# A minibinder against an AsnC/Lrp ligand-binding domain

The starting design was a 73-residue minibinder modelled against a bacterial transcription regulator, an AsnC/Lrp ligand-binding domain-containing protein. All structures and binding outcomes here were predicted by computer, and none was measured.

Target sequence: MAVAAYLLINTANGMEEKVVKSLRKIKGVQHAHVVTGLHDVICFVSGKDLNAVKKIIMNGIRGVKGIQRTVTCFALDVSM

Starting binder: HEIRPMSPEDFVNMVKEMRRKGQPPIVIVIIEEDPKGEGEGYAILIDKNGNKEYYKLASPKAARRLAELLYAL

A model of the two together, with the target as the first chain:
């Protein structure tokens, strides 16, 4: 089944909009927005399985200029 | 609410036992890292009553390992 993650992102000062525009170009990034609060950008990613999401994060998102820190949240229902 | 250290394998074994007893939890895996991959990894276990237990993994790598093991269940 599909796997999804939310990312909370801090950017270099003034890079928020550029980071969002870059994120939206990455296949598997479903949403990206500048937000207020402790983080600068929120991003929602999905893929066909965990390996796909890991690749989006590791190979795609990490390469976006202006990202200083990410918090990746996976919510897993491990019910039968 | 103390944050308890836990290895990925021990965490998964705990979840498997809870599942075997008919009490599967919800697990949230949290990975905080910089672009070099350095940072922290956490897990939140939520039982059927909504009680939350907080665990710390040794690294972002350990937290990714935990997610892999949980998805394989």
């Amino acid at each position: 089944m599909a796997v999804a993650a939310y990312l909370l992102i801090n950017t270099a000062n003034g890079m928020e909009e550029k980071v969002v525009k870059s994120l939206r170009k990455i296949k598997g990034v479903q949403h990206a927005h500048v937000v207020t609060g402790l983080h600068d950008v929120i991003c929602f990613v999905s893929g066909k399985d965990l390996n796909a999401v890991k690749k989006i994060i590791m190979n795609g998102i990490r390469g976006v200029k202006g990202i200083q820190r990410t918090v990746t949240c996976f919510a897993l229902d491990v019910s039968m | 609410h103390e944050i308890r250290p836990m290895s990925p394998e021990d965490f998964v074994n705990m979840v498997k036992e809870m599942r075997r007893k008919g009490q599967p939890p919800i697990v949230i895996v949290i990975i905080e890292e910089d672009p070099k991959g350095e940072g922290e990894g956490y897990a939140i276990l939520i039982d059927k009553n909504g009680n939350k237990e907080y665990y710390k993994l040794a690294s972002p790598k350990a937290a990714r390992r935990l997610a892999e093991l949980l998805y394989a269940l």

The binder's first strand lay along a target strand, with Val27, Val29, Ile31 and Glu33 making backbone hydrogen bonds to target Leu76, Phe74, Thr72 and Thr70, respectively. Binder Glu32 and Glu33 formed salt bridges with target Arg69 and Arg62. The binder's first helix and the following loop met target Val78 and Ser79, while its second helix covered target Val3, Leu50, Lys54, Met58 and Leu76.

## Charged contacts of the second helix and strand

Step 1 changed binder Glu68 to Asp. The glutamate had rested against target Leu50 and formed a salt bridge with target Lys54. The takeaway was that predicted binding improved, and this design became the running best. Asp68 kept the bridge without the leucine contact, and binder Arg19 gained a hydrogen bond to the backbone of target Met80. The shorter side chain may have preserved the charge pair while keeping its carboxylate off a nonpolar surface.

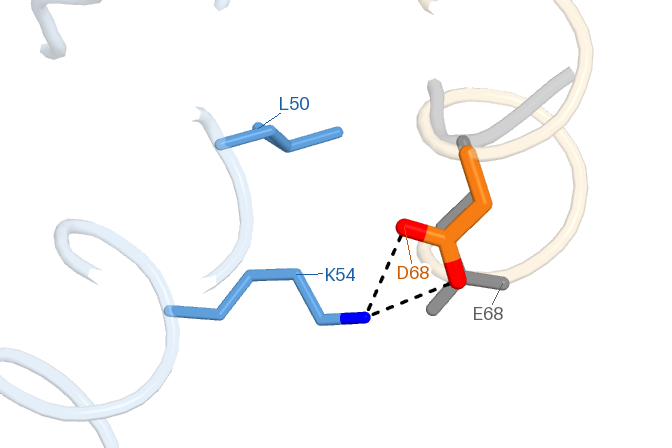
Binder Glu68 to Asp, with the old side chain in gray, the new one in orange, and target Leu50 and Lys54 in blue. Throughout, dashed lines are the polar contacts of just the one model drawn; a bond that most other predictions lack is treated as absent in the text.

Step 2 combined binder Glu32 to Leu with Asp68 to Tyr. Glu32 had touched target Val71 and paired with target Arg69, while Asp68 had paired with target Lys54. Carrying both edits, the binder was predicted to bind less well than the running best, and they were dropped. Leu32 retained only the valine contact. Tyr68 lay against target Leu50, Asn51 and Lys54, hydrogen bonding to the latter two. Losing two salt bridges probably outweighed these gains, though neither edit could be blamed alone.

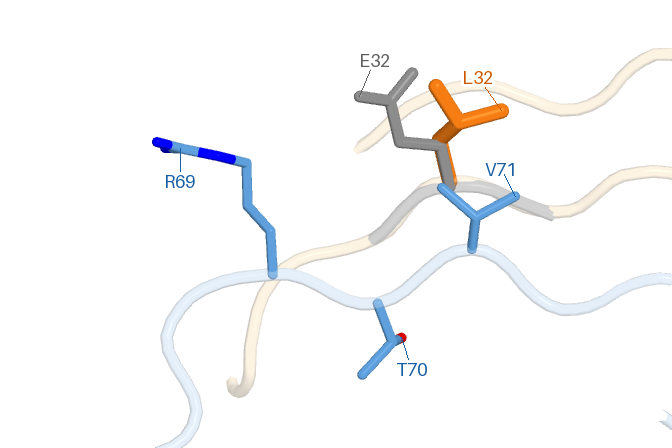
Binder Glu32 to Leu beside target Arg69, Thr70 and Val71.

Step 3 changed binder Arg64 to Lys in the second helix, where the arginine had leaned on target Met58, close to the like charge of target Arg62. Placed in the running best, the edit shifted predicted binding unfavorably and was discarded. Lys64 lost the methionine contact, although binder Ile31 picked up target Phe74. Lysine apparently kept the repulsion while giving up useful packing.

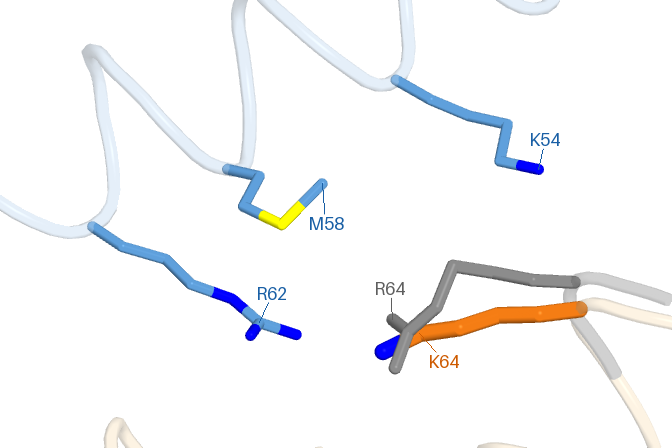
Binder Arg64 to Lys near target Lys54, Met58 and Arg62.

## Around the target's C-terminal stretch

Step 4 changed binder Val27 to Phe, at a strand position whose backbone had bonded to target Leu76. Predicted binding deteriorated sharply, so valine stayed. No reliable bound arrangement emerged, leaving no contacts to interpret. One possibility is that the ring was too bulky where a small, beta-branched residue had let the strands pair.

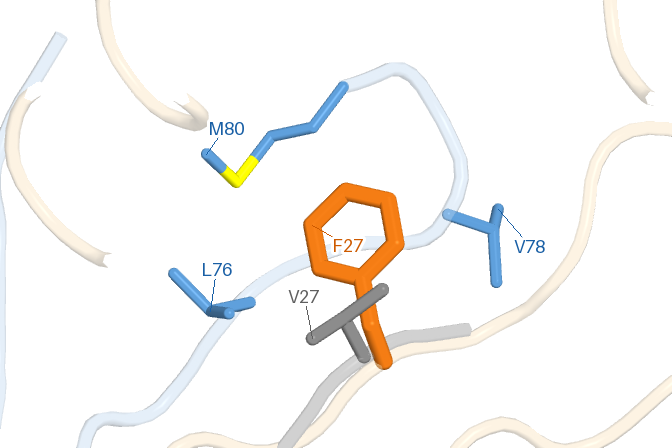
Binder Val27 to Phe with target Leu76, Val78 and Met80.

Step 5 changed binder Val15 to Ile in the first helix, where it had touched target Val78. With this edit, the binder was about level with the running best in predicted binding, and it was not adopted. Ile15 met the same valine, and binder Ile30 regained its starting contact with target Cys73. The extra carbon seemed tolerated but of little use.

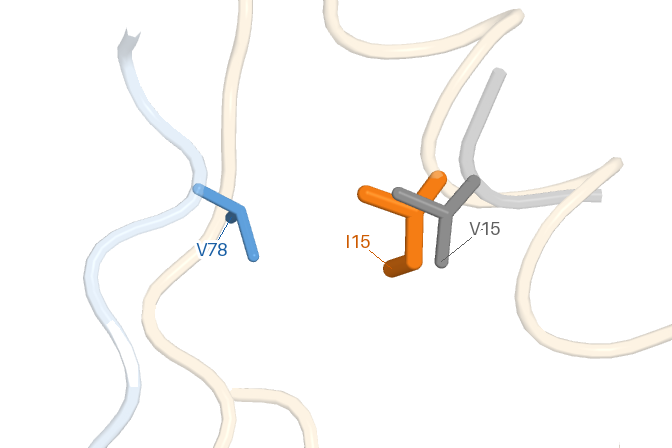
Binder Val15 to Ile next to target Val78.

## Between the target's helix and sheet

Step 6 paired binder Val12 to Ala with Arg64 to Trp. Val12, in the first helix, had made no consistent target contact; Arg64 had sat against target Met58 near target Arg62. Together the edits shifted predicted binding favorably, and both entered the running best. Ala12 remained out of steady contact, whereas Trp64 spread across target Lys54, Ile57, Met58, Thr72 and Phe74. Among other shifts, binder Ile28 gained target Ala75 and binder Leu70 lost target Val78. Replacing a repelled charge with a broad aromatic ring was the likelier cause, but the edits were not separated.

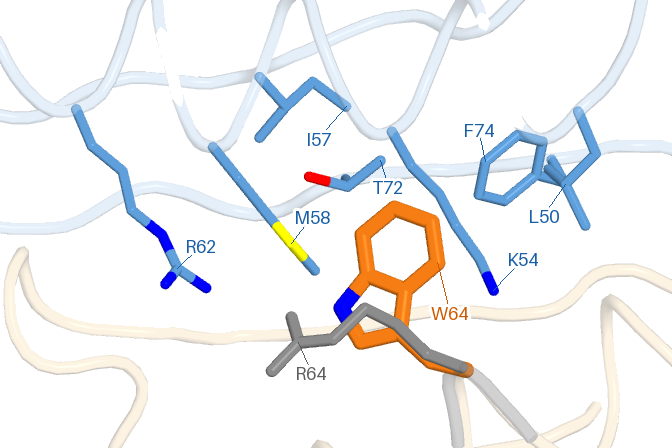
Binder Arg64 to Trp among target Leu50, Lys54, Ile57, Met58, Arg62, Thr72 and Phe74.

Step 7 changed binder Ala67 to Leu, one helical turn along, where alanine had only grazed target Leu50. The result was an improvement in predicted binding, and the edit was carried forward. Leu67 settled against target Leu50 and Phe74, while binder Tyr71 gave up a contact with that phenylalanine acquired in the previous step. The larger side chain probably filled hydrophobic space that a methyl group had left open.

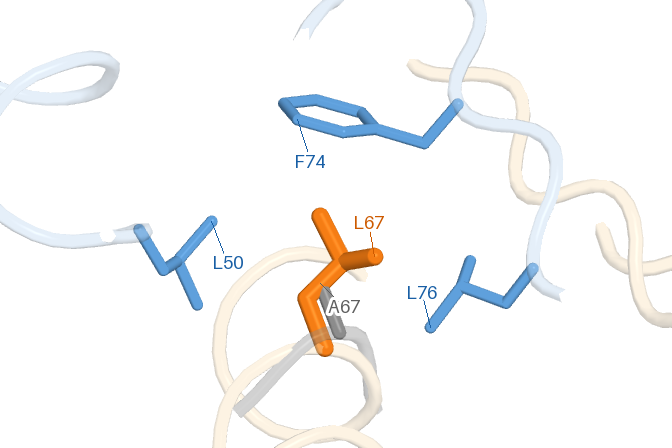
Binder Ala67 to Leu with target Leu50, Phe74 and Leu76.

## The first strand and the loop beyond it

Step 8 changed binder Ile26 to Met, at a strand position in marginal contact with target Leu76. Carrying methionine, the binder was essentially unchanged in modelled binding, and the running best stood. Met26 was just as peripheral, which may explain the indifference. A new backbone hydrogen bond between binder Pro25 and target Val78 brought no evident benefit.

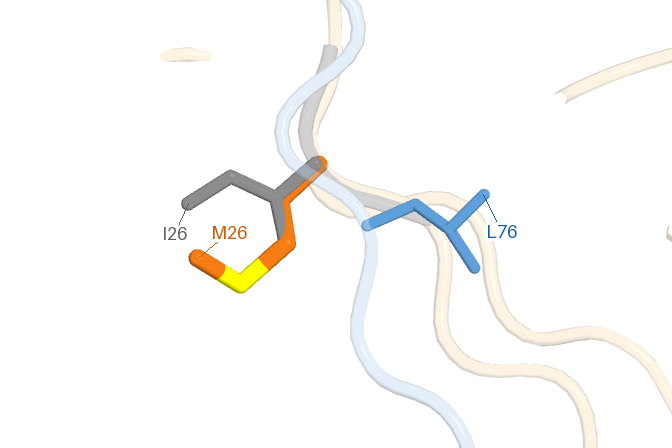
Binder Ile26 to Met near target Leu76.

Step 9 changed binder Glu38 to Arg, in a loop where it had only brushed target Arg69. The edit left predicted binding about where it was and was not kept. Arg38 likewise made scant contact, suggesting that this position lay too far out for a charge reversal to matter.

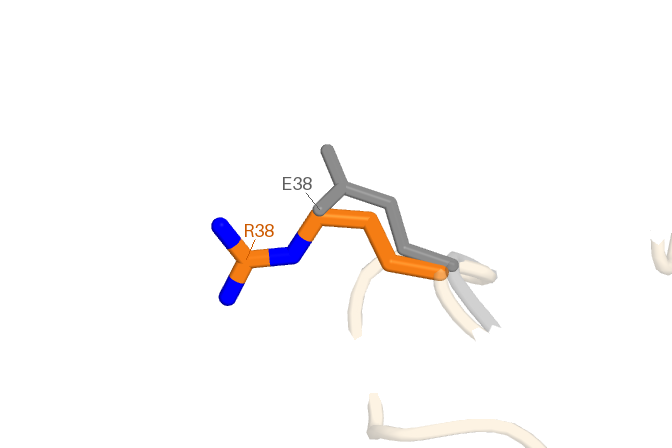
Binder Glu38 to Arg, with no target residue close enough to be drawn.

Step 10 changed binder Ile31 to Glu, within the paired strand, where its backbone had bonded to target Thr72. Here computed binding fell steeply, and the edit was rejected. The backbone bond survived, and new salt bridges joined Glu31 to target Arg62 and binder Asp34 to target Arg69, while binder Asp68 lost its bridge to target Lys54. These contacts alone did not explain so large a drop. Placing a carboxylate in a sheltered, nonpolar setting may have cost more than the new pairs repaid.

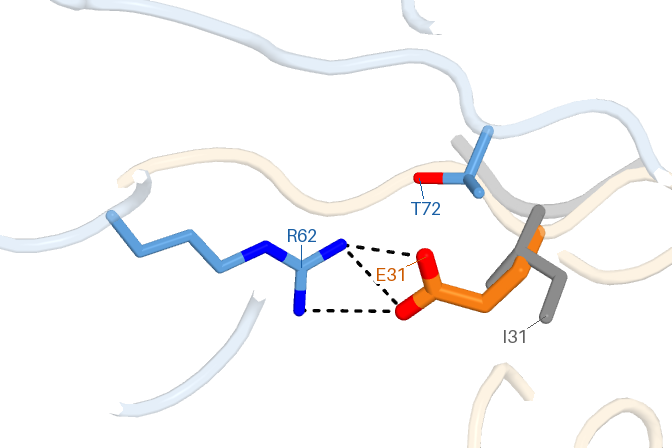
Binder Ile31 to Glu beside target Arg62 and Thr72.

## The second helix and the loop at the interface edge

Step 11 changed binder Leu70 to Phe in the second helix, where leucine had rested on target Leu76. The edited binder was greatly impaired in predicted binding relative to the running best, so leucine remained. Phe70 reached target Leu76 and Met80, and binder Val27 and Leu67 also closed on that leucine, but binder Arg19 lost its packing against target Val78. The ring may have distorted an already snug fit despite the added contacts.

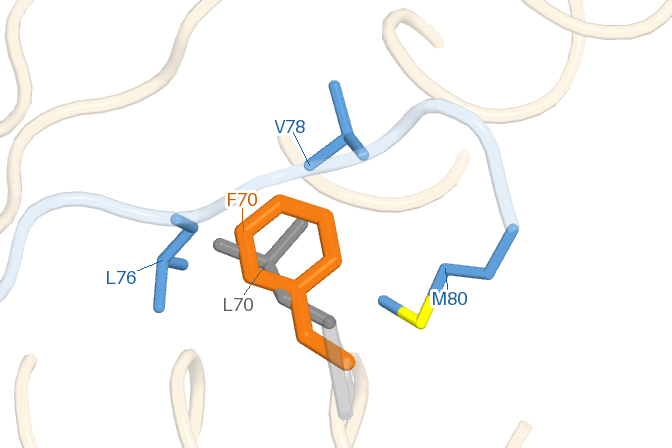
Binder Leu70 to Phe with target Leu76, Val78 and Met80.

Step 12 combined binder Asp34 to Gln with Asp68 to Trp. Loop residue Asp34 had skimmed target Gln68 and Arg69, and binder Asp68 had held the salt bridge to target Lys54. In the running best, the pair shifted predicted binding very unfavorably and was set aside. Gln34 stayed marginal, while Trp68 lost the bridge and scarcely reached target Leu50. As in step 2, the missing charge pair was a plausible cause, though a second edit again clouded the reading.

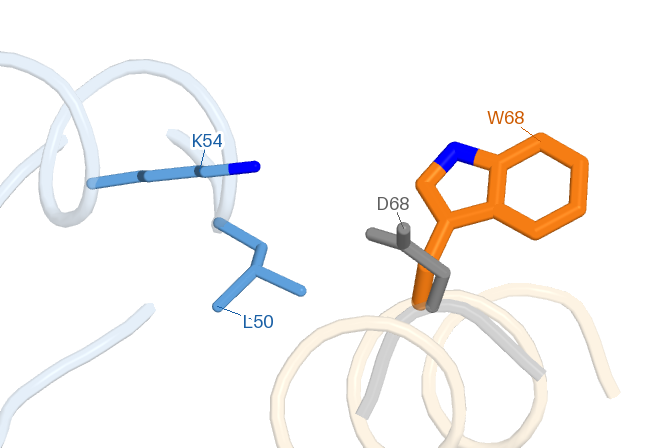
Binder Asp68 to Trp near target Leu50 and Lys54.

Step 13 changed binder Glu38 to Leu, revisiting the loop position at the fringe of target Arg69. Predicted binding held roughly steady, and glutamate was retained. Leu38 hardly engaged the target, and binder Pro25 traded packing on target Val78 for a backbone hydrogen bond. With acidic, basic and nonpolar residues faring alike, position 38 appeared to contribute little.

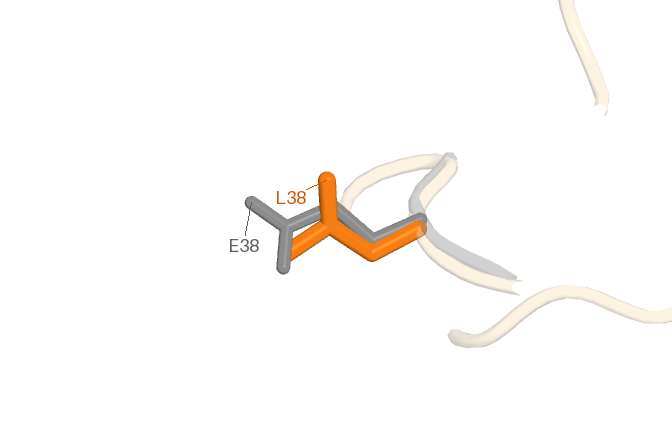
Binder Glu38 to Leu, with no target residue near enough to appear.

Step 14 changed binder Tyr71 to Leu in the second helix. The tyrosine had spanned target Val3, Leu50 and Leu76. Carrying leucine, the binder was expected to bind far less well than the running best, and the edit was dropped. Leu71 reached only target Leu50. New contacts from binder Trp64 to target Leu50 and from binder Leu67 to target Leu76 did not compensate, suggesting that this patch needed the ring's reach.

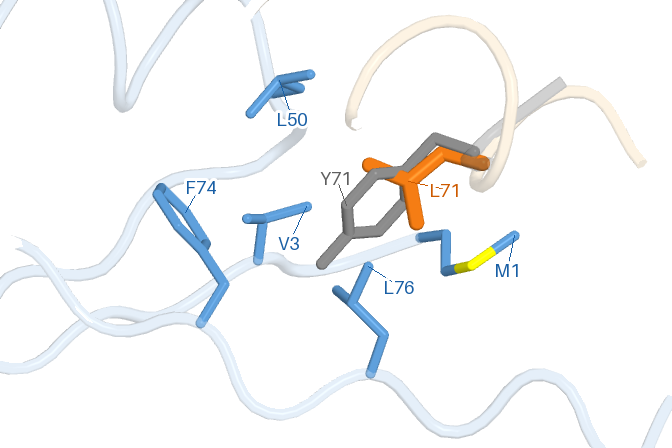
Binder Tyr71 to Leu among target Met1, Val3, Leu50, Phe74 and Leu76.

Step 15 paired binder Lys36 to Asn with Trp64 to Arg. Loop residue Lys36 had lacked any lasting target contact, while Trp64 had covered target Lys54, Ile57, Met58 and Phe74. The edits moved predicted binding unfavorably, and neither was kept. Asn36 found no steady partner, and Arg64 lost the packing while returning positive charge to the vicinity of target Arg62. This supported the reading of step 6, again without isolating tryptophan.

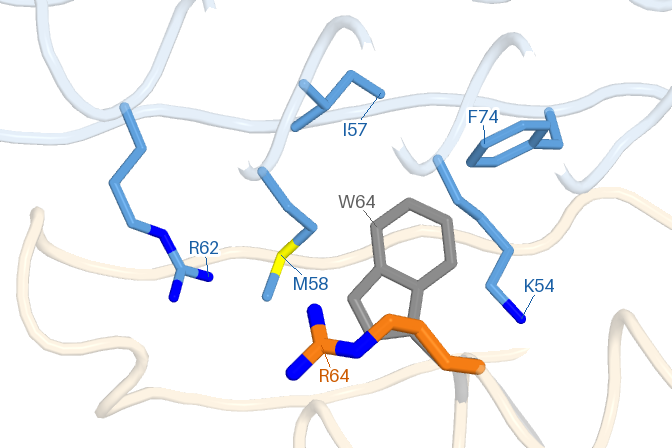
Binder Trp64 to Arg with target Lys54, Ile57, Met58, Arg62 and Phe74.

Step 16 changed binder Pro35 to Ser, in the loop where proline by then made only glancing contact with target Arg62, Ile67 and Gln68. The takeaway was little change in predicted binding, so proline stayed. Ser35 formed a backbone hydrogen bond with target Gln68, a gain perhaps offset by greater loop flexibility.

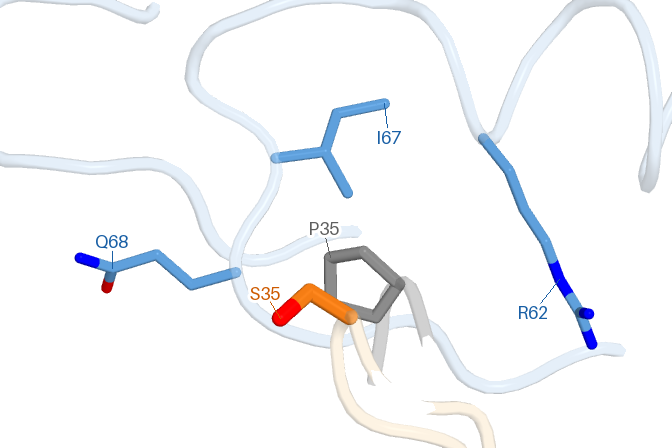
Binder Pro35 to Ser beside target Arg62, Ile67 and Gln68.

## The whole interface

The overall best design came from step 7 and carried Val12 to Ala, Arg64 to Trp, Ala67 to Leu and Glu68 to Asp. Its predicted binding was far better than the starting design's, and its interface was modelled with confidence.

Final binder: HEIRPMSPEDFANMVKEMRRKGQPPIVIVIIEEDPKGEGEGYAILIDKNGNKEYYKLASPKAAWRLLDLLYAL

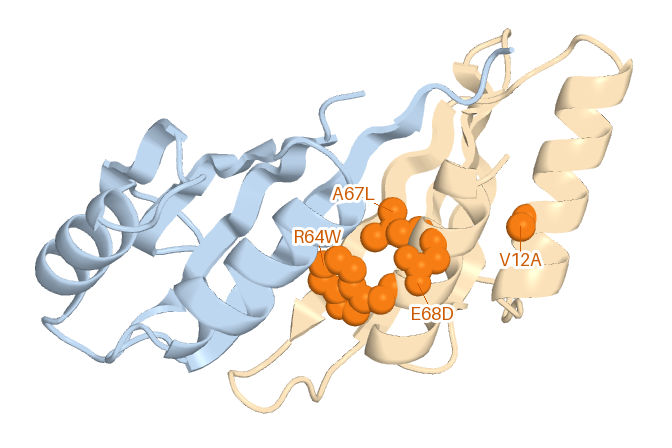
The final complex, with the target in pale blue, the binder in pale orange and side chains that differ from the start as orange spheres.

The predictions favored a binder strand paired with the target backbone from Thr70 to Leu76, with compact Val27, nonpolar Ile31, and glutamates at 32 and 33 facing target Arg69 and Arg62. Binder Val15, Arg19 and Pro25 enclosed target Val78. On the binder's second helix, the preferred set was a broad aromatic at 64, leucines at 67 and 70, a short acid at 68 for target Lys54, and tyrosine at 71. Binder positions 15, 26, 35 and 38 tolerated the substitutions tried.

The predictions disfavored phenylalanine at binder positions 27 and 70, an acid at 31, a smaller aliphatic residue at 71 and, less certainly, positive charge at 64 or loss of the salt bridges. They rewarded bulk where nonpolar space appeared to be open, around target Ile57 and Phe74, while extra contacts elsewhere were no guarantee of better modelled binding.